# Nanobody against a Burkholderiaceae universal stress protein: interface notes

## The starting design and how it sits

The target is a universal stress protein from Burkholderiaceae, possibly one domain of it. The binder is a nanobody (VHH) of 125 residues. Every structure and outcome on this page was computed, not measured, and whether any of these designs really binds is unknown. Both chains are numbered sequentially, so nanobody positions do not follow an antibody numbering scheme.

Target sequence: MYRKILVALDGSRLSLRAMDEAIQIAKLTHAHVHGVYVLDRAPAFPYTCHYDMAQLEAAFSHLGHASLDEATRALAVAGVDADTELIETKSMTEDIAACLQRCVKRYKPDLVVMGTHGRRGMRRSVFGSVAEQFVRGSTCPVLLVRAKRGKS

Starting nanobody: QVQLVESGGGVVQPGRSLRLSCAASGSTFNIYDMGWYRQAPGKQRELVASIDVADGSTNYADSVKGRFTISRDNSKNTMYLQMNSLKPEDTAVYYCYAEVERRYGYFTLRRKIYWGQGTQVTVSS

Folding the sequences together gives this model.
């Protein structure tokens, strides 16, 4: 029975669907949910010597905070035991999957829930690179949530 | 790390008043938002009222505006919900919540919502 569920968030509608799946499981198992948004700083590292770090940090922080606020409201409305975390990649060489694995090592979930990719994942059997890399390094069950194809 | 204990719930007739209390204990220094959610049978929890710990600003659900008042006693780490002109639709389990934020570096933070165990409010004749 799952007791600790980690959900990977990226601000996309697919990650919100992943959150919804995690919530439903948590209601059944009375699990704690840990929502994690990763700030991928890798694109910004080449610019750190050229820009005001406070301005760059403010911009990245706004994106993460908006996603955490949305996740927090969903978790509160659902009434599940939960927390959320904003965490950043630590170097140009740490990707999102590796950062998520750092969270896994600390939180020690017995289930990880994440989206495969958003609407751009129309290709047959294609995982996004984050999901593929994370699953390859994972030692606990991973639930991958796909986009639903609507009638429209 | 934060414990919340609600009190003050009960059964009352329509039009009457109740006052709910929520005492916070433990590591309360990092609480930045507090308030009340409620959950009626078969429904999702809904925000009733919240109060910002830093500046005291309040927010209310439209269904309770003008009837409910949230307040906080900083010296006692206690929050109150004054519920006037109660209606049968206000019948629910009322949950106190507190939201905590901790920073672990320039970009890294963690947020957690703590919940009380809930107190029943029933409005019926």
């Amino acid at each position: 029975m799952y007791r600790k569920i980690l959900v990977a968030l990226d601000g996309s509608r697919l990650s919100l669907r992943a959150m919804d799946e995690a919530i439903q499981i948590a209601k059944l198992t009375h699990a704690h949910v840990h929502g994690v948004y990763v700030l991928d700083r890798a694109p910004a590292f080449p610019y750190t010597c050229h820009y005001d770090m406070a301005q760059l940090e403010a911009a990245f922080s706004h994106l993460g905070h908006a996603s955490l606020d949305e996740a927090t409201r969903a978790l509160a409305v659902a009434g599940v035991d939960a927390d959320t975390e904003l965490i950043e990649t630590k170097s140009m060489t740490e990707d999102i999957a590796a950062c998520l694995q750092r969270c896994v090592k600390r939180y020690k979930p017995d289930l990880v829930v994440m989206g495969t990719h958003g609407r751009r994942g129309m290709r047959r059997s294609v995982f996004g690179s984050v999901a593929e890399q994370f699953v390859r390094g994972s030692t606990c069950p991973v639930l991958l949530v796909r986009a639903k194809r609507g009638k429209s | 790390q934060v414990q919340l204990v609600e009190s003050g719930g009960g059964v009352v007739q329509p039009g009457r008043s109740l006052r709910l209390s929520c005492a916070a204990s433990g590591s309360t220094f990092n609480i930045y938002d507090m308030g009340w959610y409620r959950q009626a049978p078969g429904k999702q929890r809904e925000l009733v009222a919240s109060i910002d710990v830093a500046d005291g600003s309040t927010n209310y659900a439209d269904s309770v505006k003008g009837r409910f008042t949230i307040s906080r006693d900083n010296s006692k780490n206690t929050m109150y919900l004054q519920m006037n002109s109660l209606k049968p639709e206000d019948t629910a389990v009322y949950y106190c919540y507190a939201e905590v934020e901790r920073r672990y570096g320039y970009f890294t933070l963690r947020r957690k919502i703590y919940w009380g165990q809930g107190t029943q409010v029933t409005v019926s004749s």

The starting design lay across a target helix (H65 to A78) and a neighbouring strand (A82 to E88). CDR3 did most of the work. Its L109 and R111 paired backbone to backbone with the target's L86 and T84, while the side chains of R110, R111 and K112 formed salt bridges with the target's E85, D69 and D81. F107 packed on L39, R41, E57 and E88, and I113 packed on T72. Framework residues Y37, Q44, R45 and W115 rested against A76, V77 and G79.

In each trial, mutations were made in the baseline, meaning the best design so far. A mutation was carried forward only if the prediction improved.

## The CDR3 tip along the strand

**Trial 1.** F107->H + T108->L seemed to diminish affinity in the prediction, and the baseline stayed as it was. Both residues sit in CDR3. In the baseline, F107 packed on the target's L39, R41, E57 and E88, and T108 packed on I87. The model gave no dependable placement for either replacement, so the contacts do not explain the drop, nor do they show which mutation caused it.

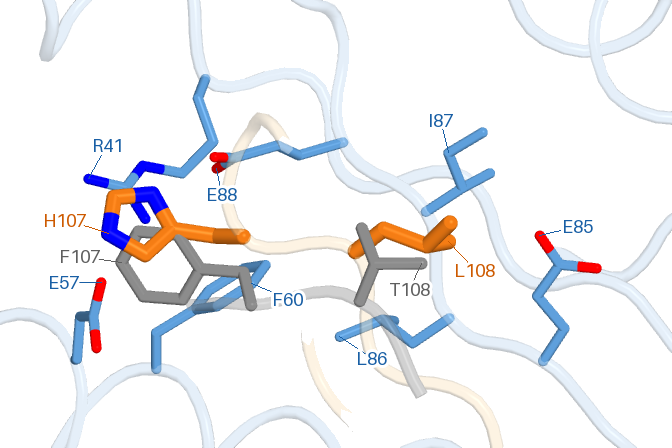
Close-up of F107->H + T108->L, with the old side chains in gray, the new ones in orange and target residues including R41, E57, I87 and E88 in blue. Here and below, any dashes link polar atoms that lie close in one sampled model; the text counts only contacts that most of the models share.

**Trial 2.** Entry for F107->D + I113->L: relative to the baseline, predicted binding improved, and both mutations were carried forward. D107 gave up most of the packing of F107 but formed a salt bridge with the target's R102 and a backbone pairing with E88. At the other end of the loop, L113 kept the contact with T72 and also reached A76. The new charge pair probably helped, though the two mutations were not tested apart. T108 moved its packing from I87 to E85.

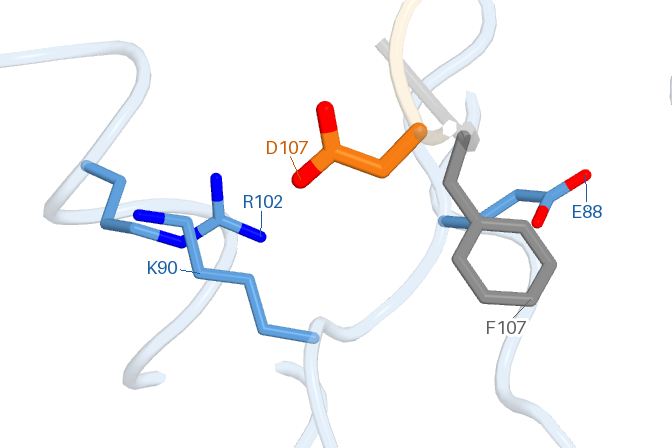
Close-up of F107->D, with the old binder laid onto the new pose and the target's E88, K90 and R102 drawn.

**Trial 3.** Engineered into the baseline, the R111->H mutation was predicted to loosen binding to the target by a large margin, and it was dropped. R111 is in CDR3, where its side chain formed a salt bridge with the target's D69 and its backbone paired with T84. H111 had no reliable pose. Histidine is shorter than arginine and mostly uncharged at neutral pH, so it was probably a poor partner for the acid.

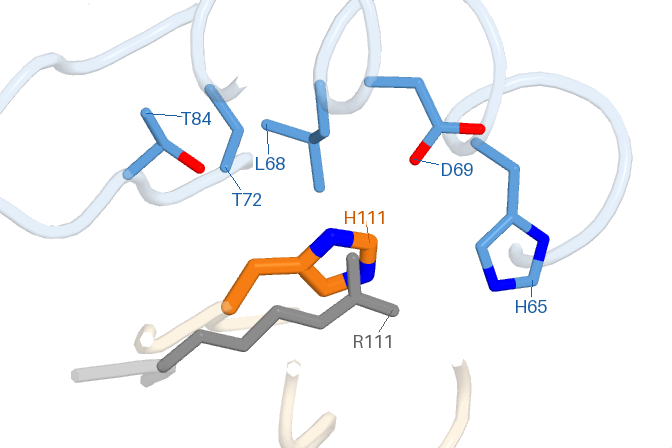
Close-up of R111->H, with the target's H65, L68, D69, T72 and T84 drawn.

**Trial 4.** It was through E99->D + T108->S that the binder was modified, and its predicted affinity for the target rose; both mutations joined the baseline. Position 99 had only a marginal contact with T72, before and after. S108 exchanged the packing of T108 on E85 for a hydrogen bond to that same acid, which suits a small hydroxyl side chain. K112 gained a salt bridge with D81, while R45 lost its backbone pairing with V77 and its packing on G79. The gain belongs to the pair.

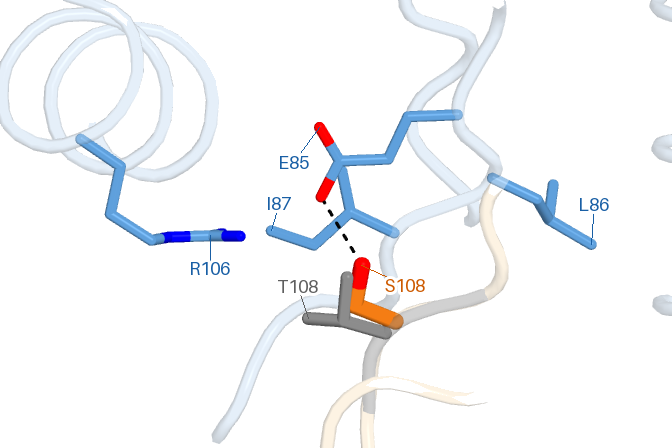
Close-up of T108->S, with the target's E85, L86, I87 and R106 drawn.

## The CDR3 arginines and their neighbours

**Trial 5.** If you make R110->K + R111->Y in this binder, predicted binding goes down, here by a large margin, so the baseline stood. R110 had packed on the target's H34 and E85 and formed a salt bridge with D83. R111 had packed on L68, bridged D69 and paired with T84 through its backbone. The whole pose shifted, and neither new residue kept a steady contact. Tyrosine cannot supply the positive charge that faced D69, a likely part of the loss.

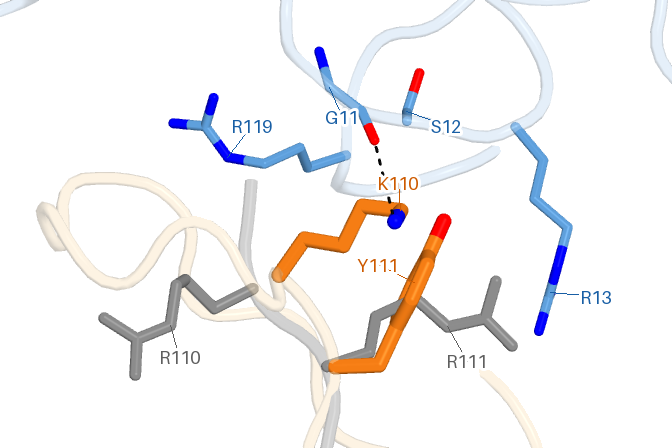
Close-up of R110->K + R111->Y, with the old binder laid onto the new pose and the target's G11, S12, R13 and R119 drawn.

**Trial 6.** D99->E + R111->A seemed to diminish affinity sharply in the prediction, and neither mutation was kept. D99 had only grazed T72, whereas R111 held D69, L68 and T84. Neither replacement was placed with confidence. Alanine has no charge and little reach, so losing the partner of D69 is the likelier cause, though the pair was tested only together.

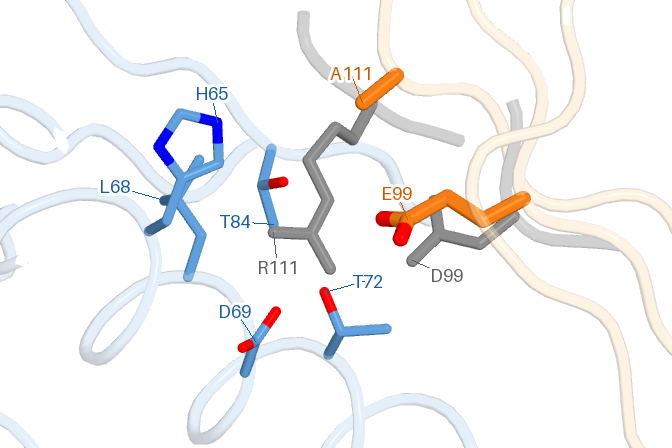
Close-up of D99->E + R111->A, with the variant laid onto the earlier design's pose and the target's H65, L68, D69, T72 and T84 drawn.

**Trial 7.** Entry for Y32->W + R111->Q: relative to the baseline, predicted binding deteriorated badly, and the baseline was unchanged. Y32, in CDR1, had packed on the target's H65, close to where R111 met D69. Neither W32 nor Q111 had a trustworthy pose. Glutamine is polar but uncharged, so it could not have replaced the salt bridge; the share due to tryptophan is unknown.

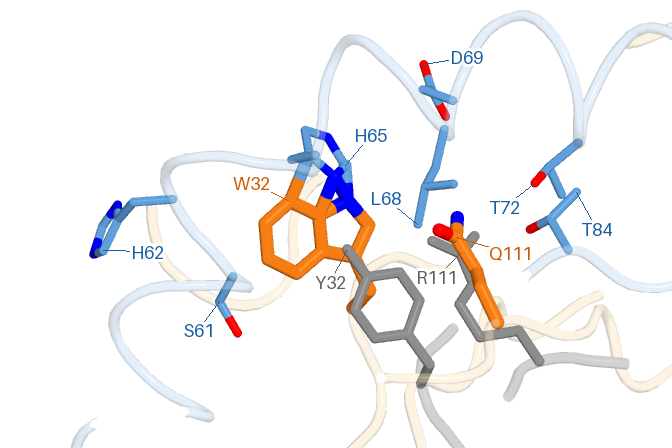
Close-up of Y32->W + R111->Q, with target residues including H65, L68, D69, T72 and T84 drawn.

**Trial 8.** Engineered into the baseline, the D107->L + R111->I pair was predicted to loosen binding to the target by a large margin, and it was rejected. D107 had bridged R102 and paired with E88 through its backbone, while R111 had bridged D69. Both replacements are uncharged and greasy, so neither salt bridge could survive, which probably contributed. No confident pose for either residue was available to show more.

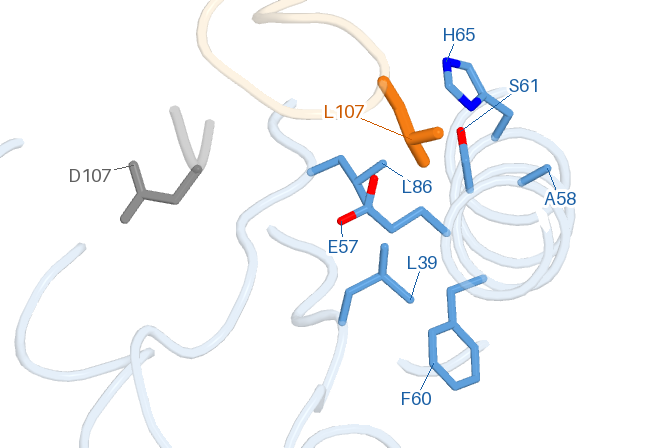
Close-up of D107->L, with the variant laid onto the earlier design's pose and target residues including L39, E57, F60, H65 and L86 drawn.

## The middle of CDR3 and the helix-facing side

**Trial 9.** It was through D99->N + L109->I that the binder was modified, and its predicted affinity for the target held roughly steady, so the baseline was retained. N99 grazed T72 just as D99 had. I109 kept the backbone pairing with L86 and the packing on it, and also touched H65. Leucine and isoleucine are similar in size and greasiness, which fits the small effect. Elsewhere, R45 regained its backbone pairing with V77 and R111 lost its packing on L68.

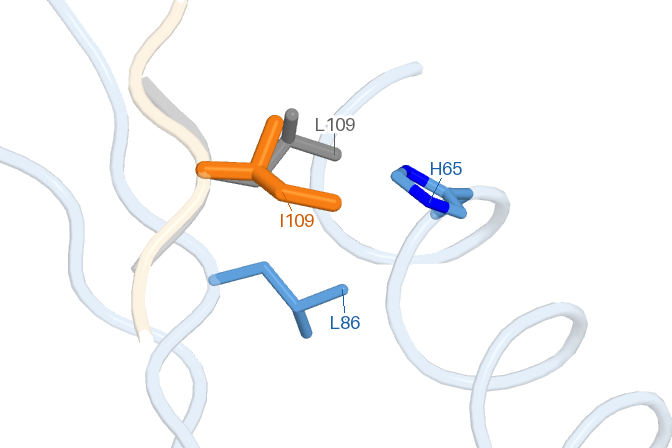
Close-up of L109->I, with the target's H65 and L86 drawn.

**Trial 10.** If you make Y32->A + L113->F in this binder, predicted binding goes down, and the baseline was left alone. A32 lost the contact that Y32 had made with H65, while F113 packed on T72 and A76 just as L113 had. The missing tyrosine ring is the more visible change, but the pair does not prove it was the cause.

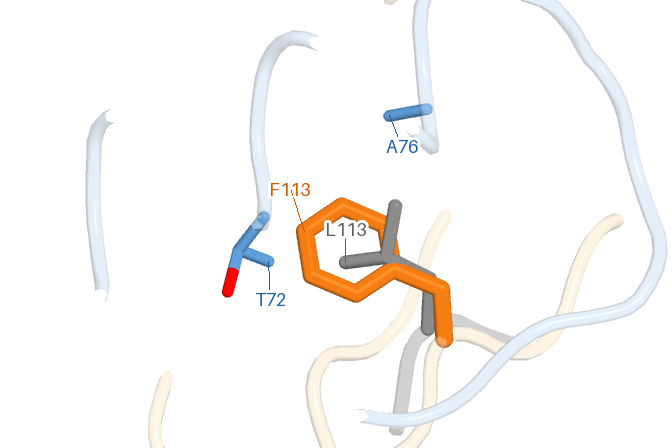
Close-up of L113->F, with the target's T72 and A76 drawn.

## CDR2, CDR1 and the helix acid

**Trial 11.** D52->R seemed to enhance affinity in the prediction, and it was carried forward. Position 52 is in CDR2, and D52 had made no steady contact with the target. R52 formed a salt bridge with D69, the same acid that R111 engaged. Replacing an acid with a base near a target acid is a plausible reason for the gain. Y32 also came to pack on D69 and hydrogen-bond to it.

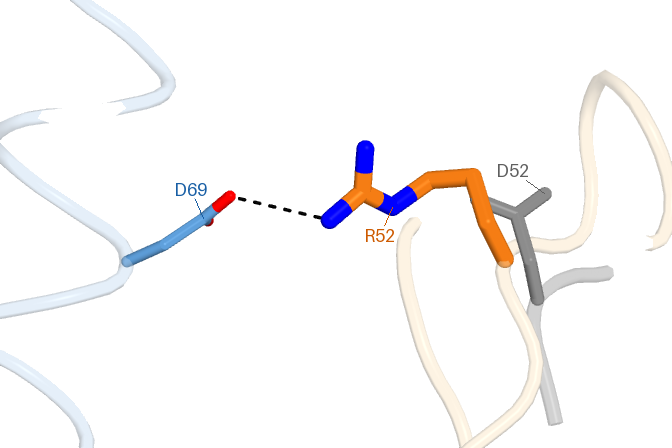
Close-up of D52->R, with the target's D69 drawn.

**Trial 12.** Entry for R52->I + E101->W: relative to the baseline, predicted binding deteriorated by a large margin, and R52 and E101 stayed. I52 touched nothing steadily, so the salt bridge with D69 was gone, as were both contacts of Y32 with that acid. In CDR3, W101 exchanged the hydrogen bond of E101 to H65 for packing on G64 and H65. An uncharged side chain at 52 probably hurt, but the effect of the tryptophan cannot be separated.

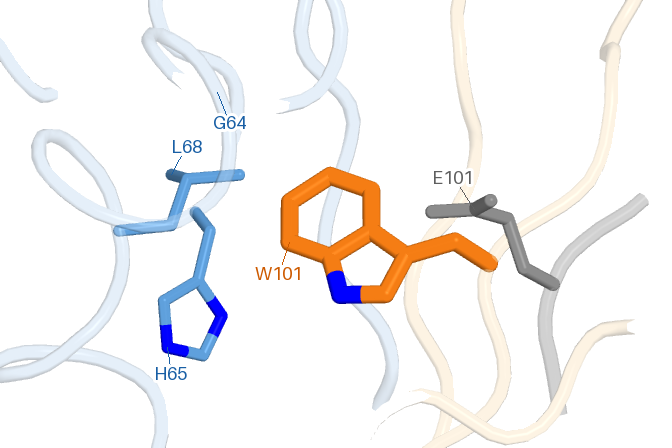
Close-up of E101->W, with the target's G64, H65 and L68 drawn.

**Trial 13.** Engineered into the baseline, the D33->S + L109->I pair was predicted to tighten binding to the target, and both mutations were carried forward. D33, in CDR1, had placed a negative charge near the target's D69; S33 made no steady contact but removed that repulsion, a likely benefit. I109 kept the backbone pairing with L86. R111 gained a hydrogen bond to H65 and S108 packed on I87, while D99 now came close to D69 and L113 lost A76. The credit stays with the pair.

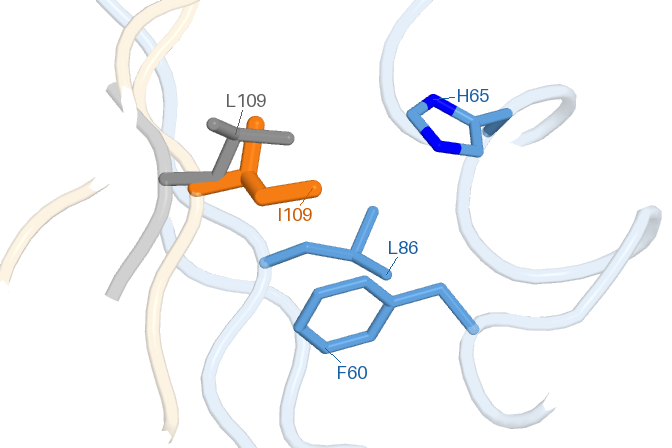
Close-up of L109->I, with the target's F60, H65 and L86 drawn.

**Trial 14.** It was through R111->Q alone that the binder was modified, and its predicted affinity for the target fell sharply, so the baseline kept its arginine. Q111 held on to much: the hydrogen bond to H65, the packing on L68 and the backbone pairing with T84, plus a new hydrogen bond to T72. What it lost was the salt bridge with D69, as expected of an uncharged side chain, and that is the likeliest reason for the fall. Y32 also let go of D69, and L47 of R73.

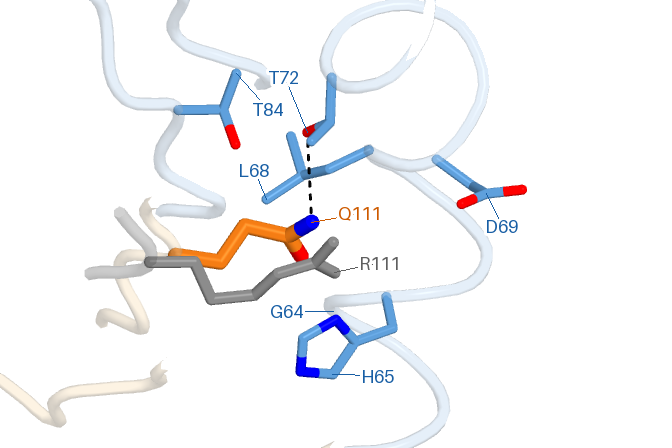
Close-up of R111->Q, with the target's G64, H65, L68, D69, T72 and T84 drawn.

## CDR1 tyrosine and the CDR3 flanks

**Trial 15.** If you make Y32->N + I109->F in this binder, predicted binding goes down, and neither mutation was adopted. N32 lost the packing of Y32 on H65 and D69 and its hydrogen bond to D69. F109 kept the backbone pairing with L86. R52 also lost its salt bridge with D69. Asparagine is smaller and has no aromatic ring, which may explain the lost packing, but the pair leaves the blame shared.

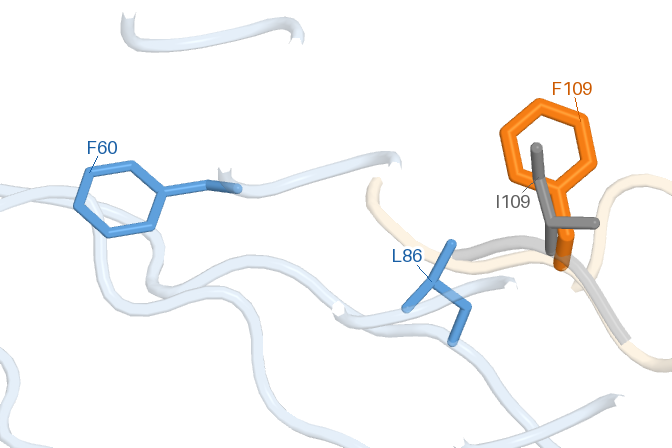
Close-up of I109->F, with the target's F60 and L86 drawn.

**Trial 16.** I109->F + R111->K seemed to diminish affinity by a large margin in the prediction, and the baseline stood. On paper the contacts looked good: K111 kept every contact listed for R111, including the salt bridge with D69, and F109 packed broadly on F60, S61, G64, H65 and L68. Y32 lost D69 and L47 lost R73, but these changes do not fully account for so large a drop.

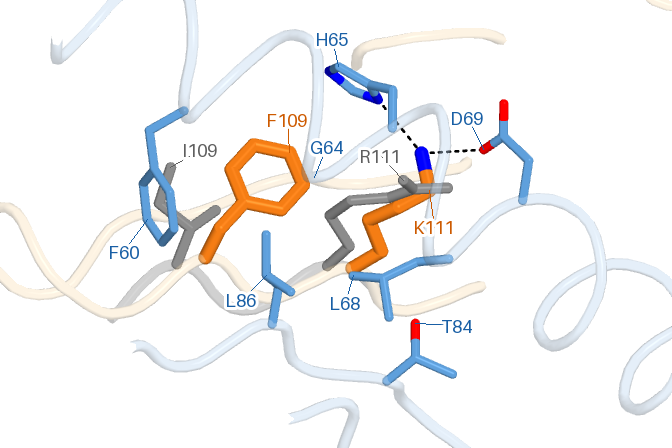
Close-up of I109->F + R111->K, with target residues including F60, H65, L68, D69, T84 and L86 drawn.

**Trial 17.** Entry for Y106->R: relative to the baseline, predicted binding persisted about unchanged, and Y106 was retained. This CDR3 residue had no steady contact with the target in the baseline, and neither did R106 of the binder. A side chain that touches nothing would be expected to matter little.

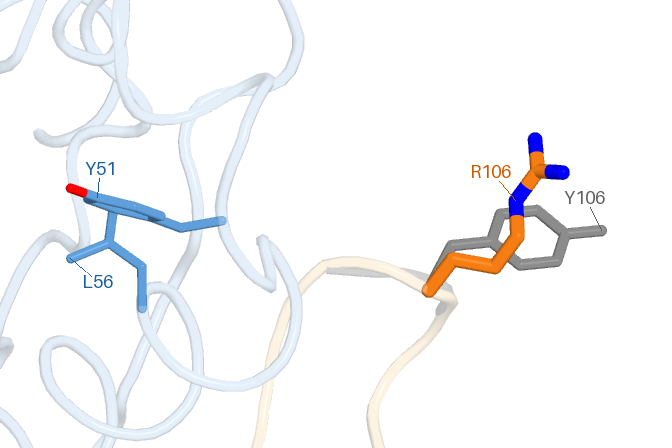
Close-up of Y106->R, with the target's Y51 and L56 drawn.

**Trial 18.** Engineered into the baseline, the Y32->Q mutation was predicted to loosen binding to the target, and it was not kept. Q32 lost the packing on H65 and D69 and the hydrogen bond to D69. R52 lost its salt bridge with the same acid, L47 its contact with R73 and S108 its packing on I87. Glutamine is polar but lacks the aromatic ring, a probable reason that it could not stand in for tyrosine here.

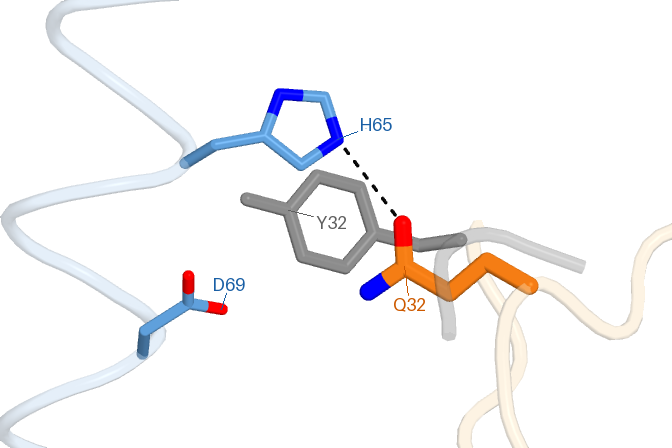
Close-up of Y32->Q, with the target's H65 and D69 drawn.

## The final complex

The best design was the one from trial 13. It carries D33->S, D52->R, E99->D, F107->D, T108->S, L109->I and I113->L, and its predicted binding was far better than that of the start.

Final nanobody: QVQLVESGGGVVQPGRSLRLSCAASGSTFNIYSMGWYRQAPGKQRELVASIRVADGSTNYADSVKGRFTISRDNSKNTMYLQMNSLKPEDTAVYYCYADVERRYGYDSIRRKLYWGQGTQVTVSS

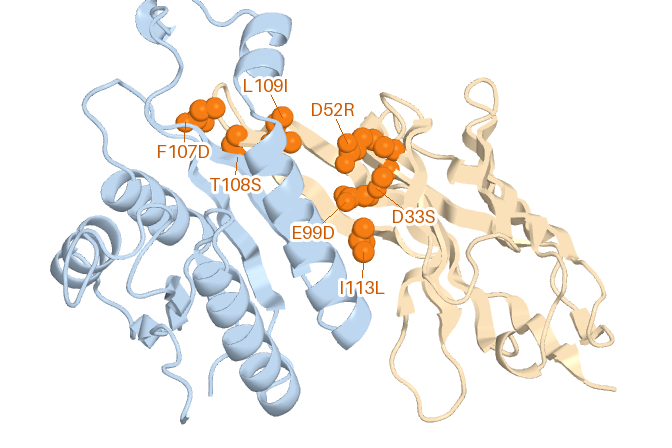
The whole final complex, with the target in pale blue, the binder in pale orange and the side chains that differ from the start as orange spheres.

## What this target wants from a binder

The predictions favor a binder that brings positive charge to the target's acidic helix and strand. The clearest case is position 111, where arginine meets D69. Every replacement tried there was predicted to be far worse, and glutamine was so on its own. Lysine kept the salt bridge yet also fared badly, though alongside I109->F, so a positive charge alone may not be enough.

Position 52 favors arginine, which adds a second partner for D69. Removing the acid at 33 may help for the same reason, but it was tested only with L109->I. Position 32 favors tyrosine, which packs on H65 and D69: glutamine alone lowered the prediction, and tryptophan, alanine and asparagine did so in pairs.

Along the strand, position 107 appears to suit aspartate, which can reach R102, and position 108 a small hydroxyl residue near E85. Position 109 accepts leucine or isoleucine; phenylalanine appeared only in pairs that lost ground. Position 113 suits a greasy side chain against T72. These lessons are less certain, because the mutations came in pairs.

The predictions advise against uncharged side chains at 111 and, less firmly, at 52, and against acids facing D69. They also suggest that broad new packing, as F109 showed, does not guarantee a better binder.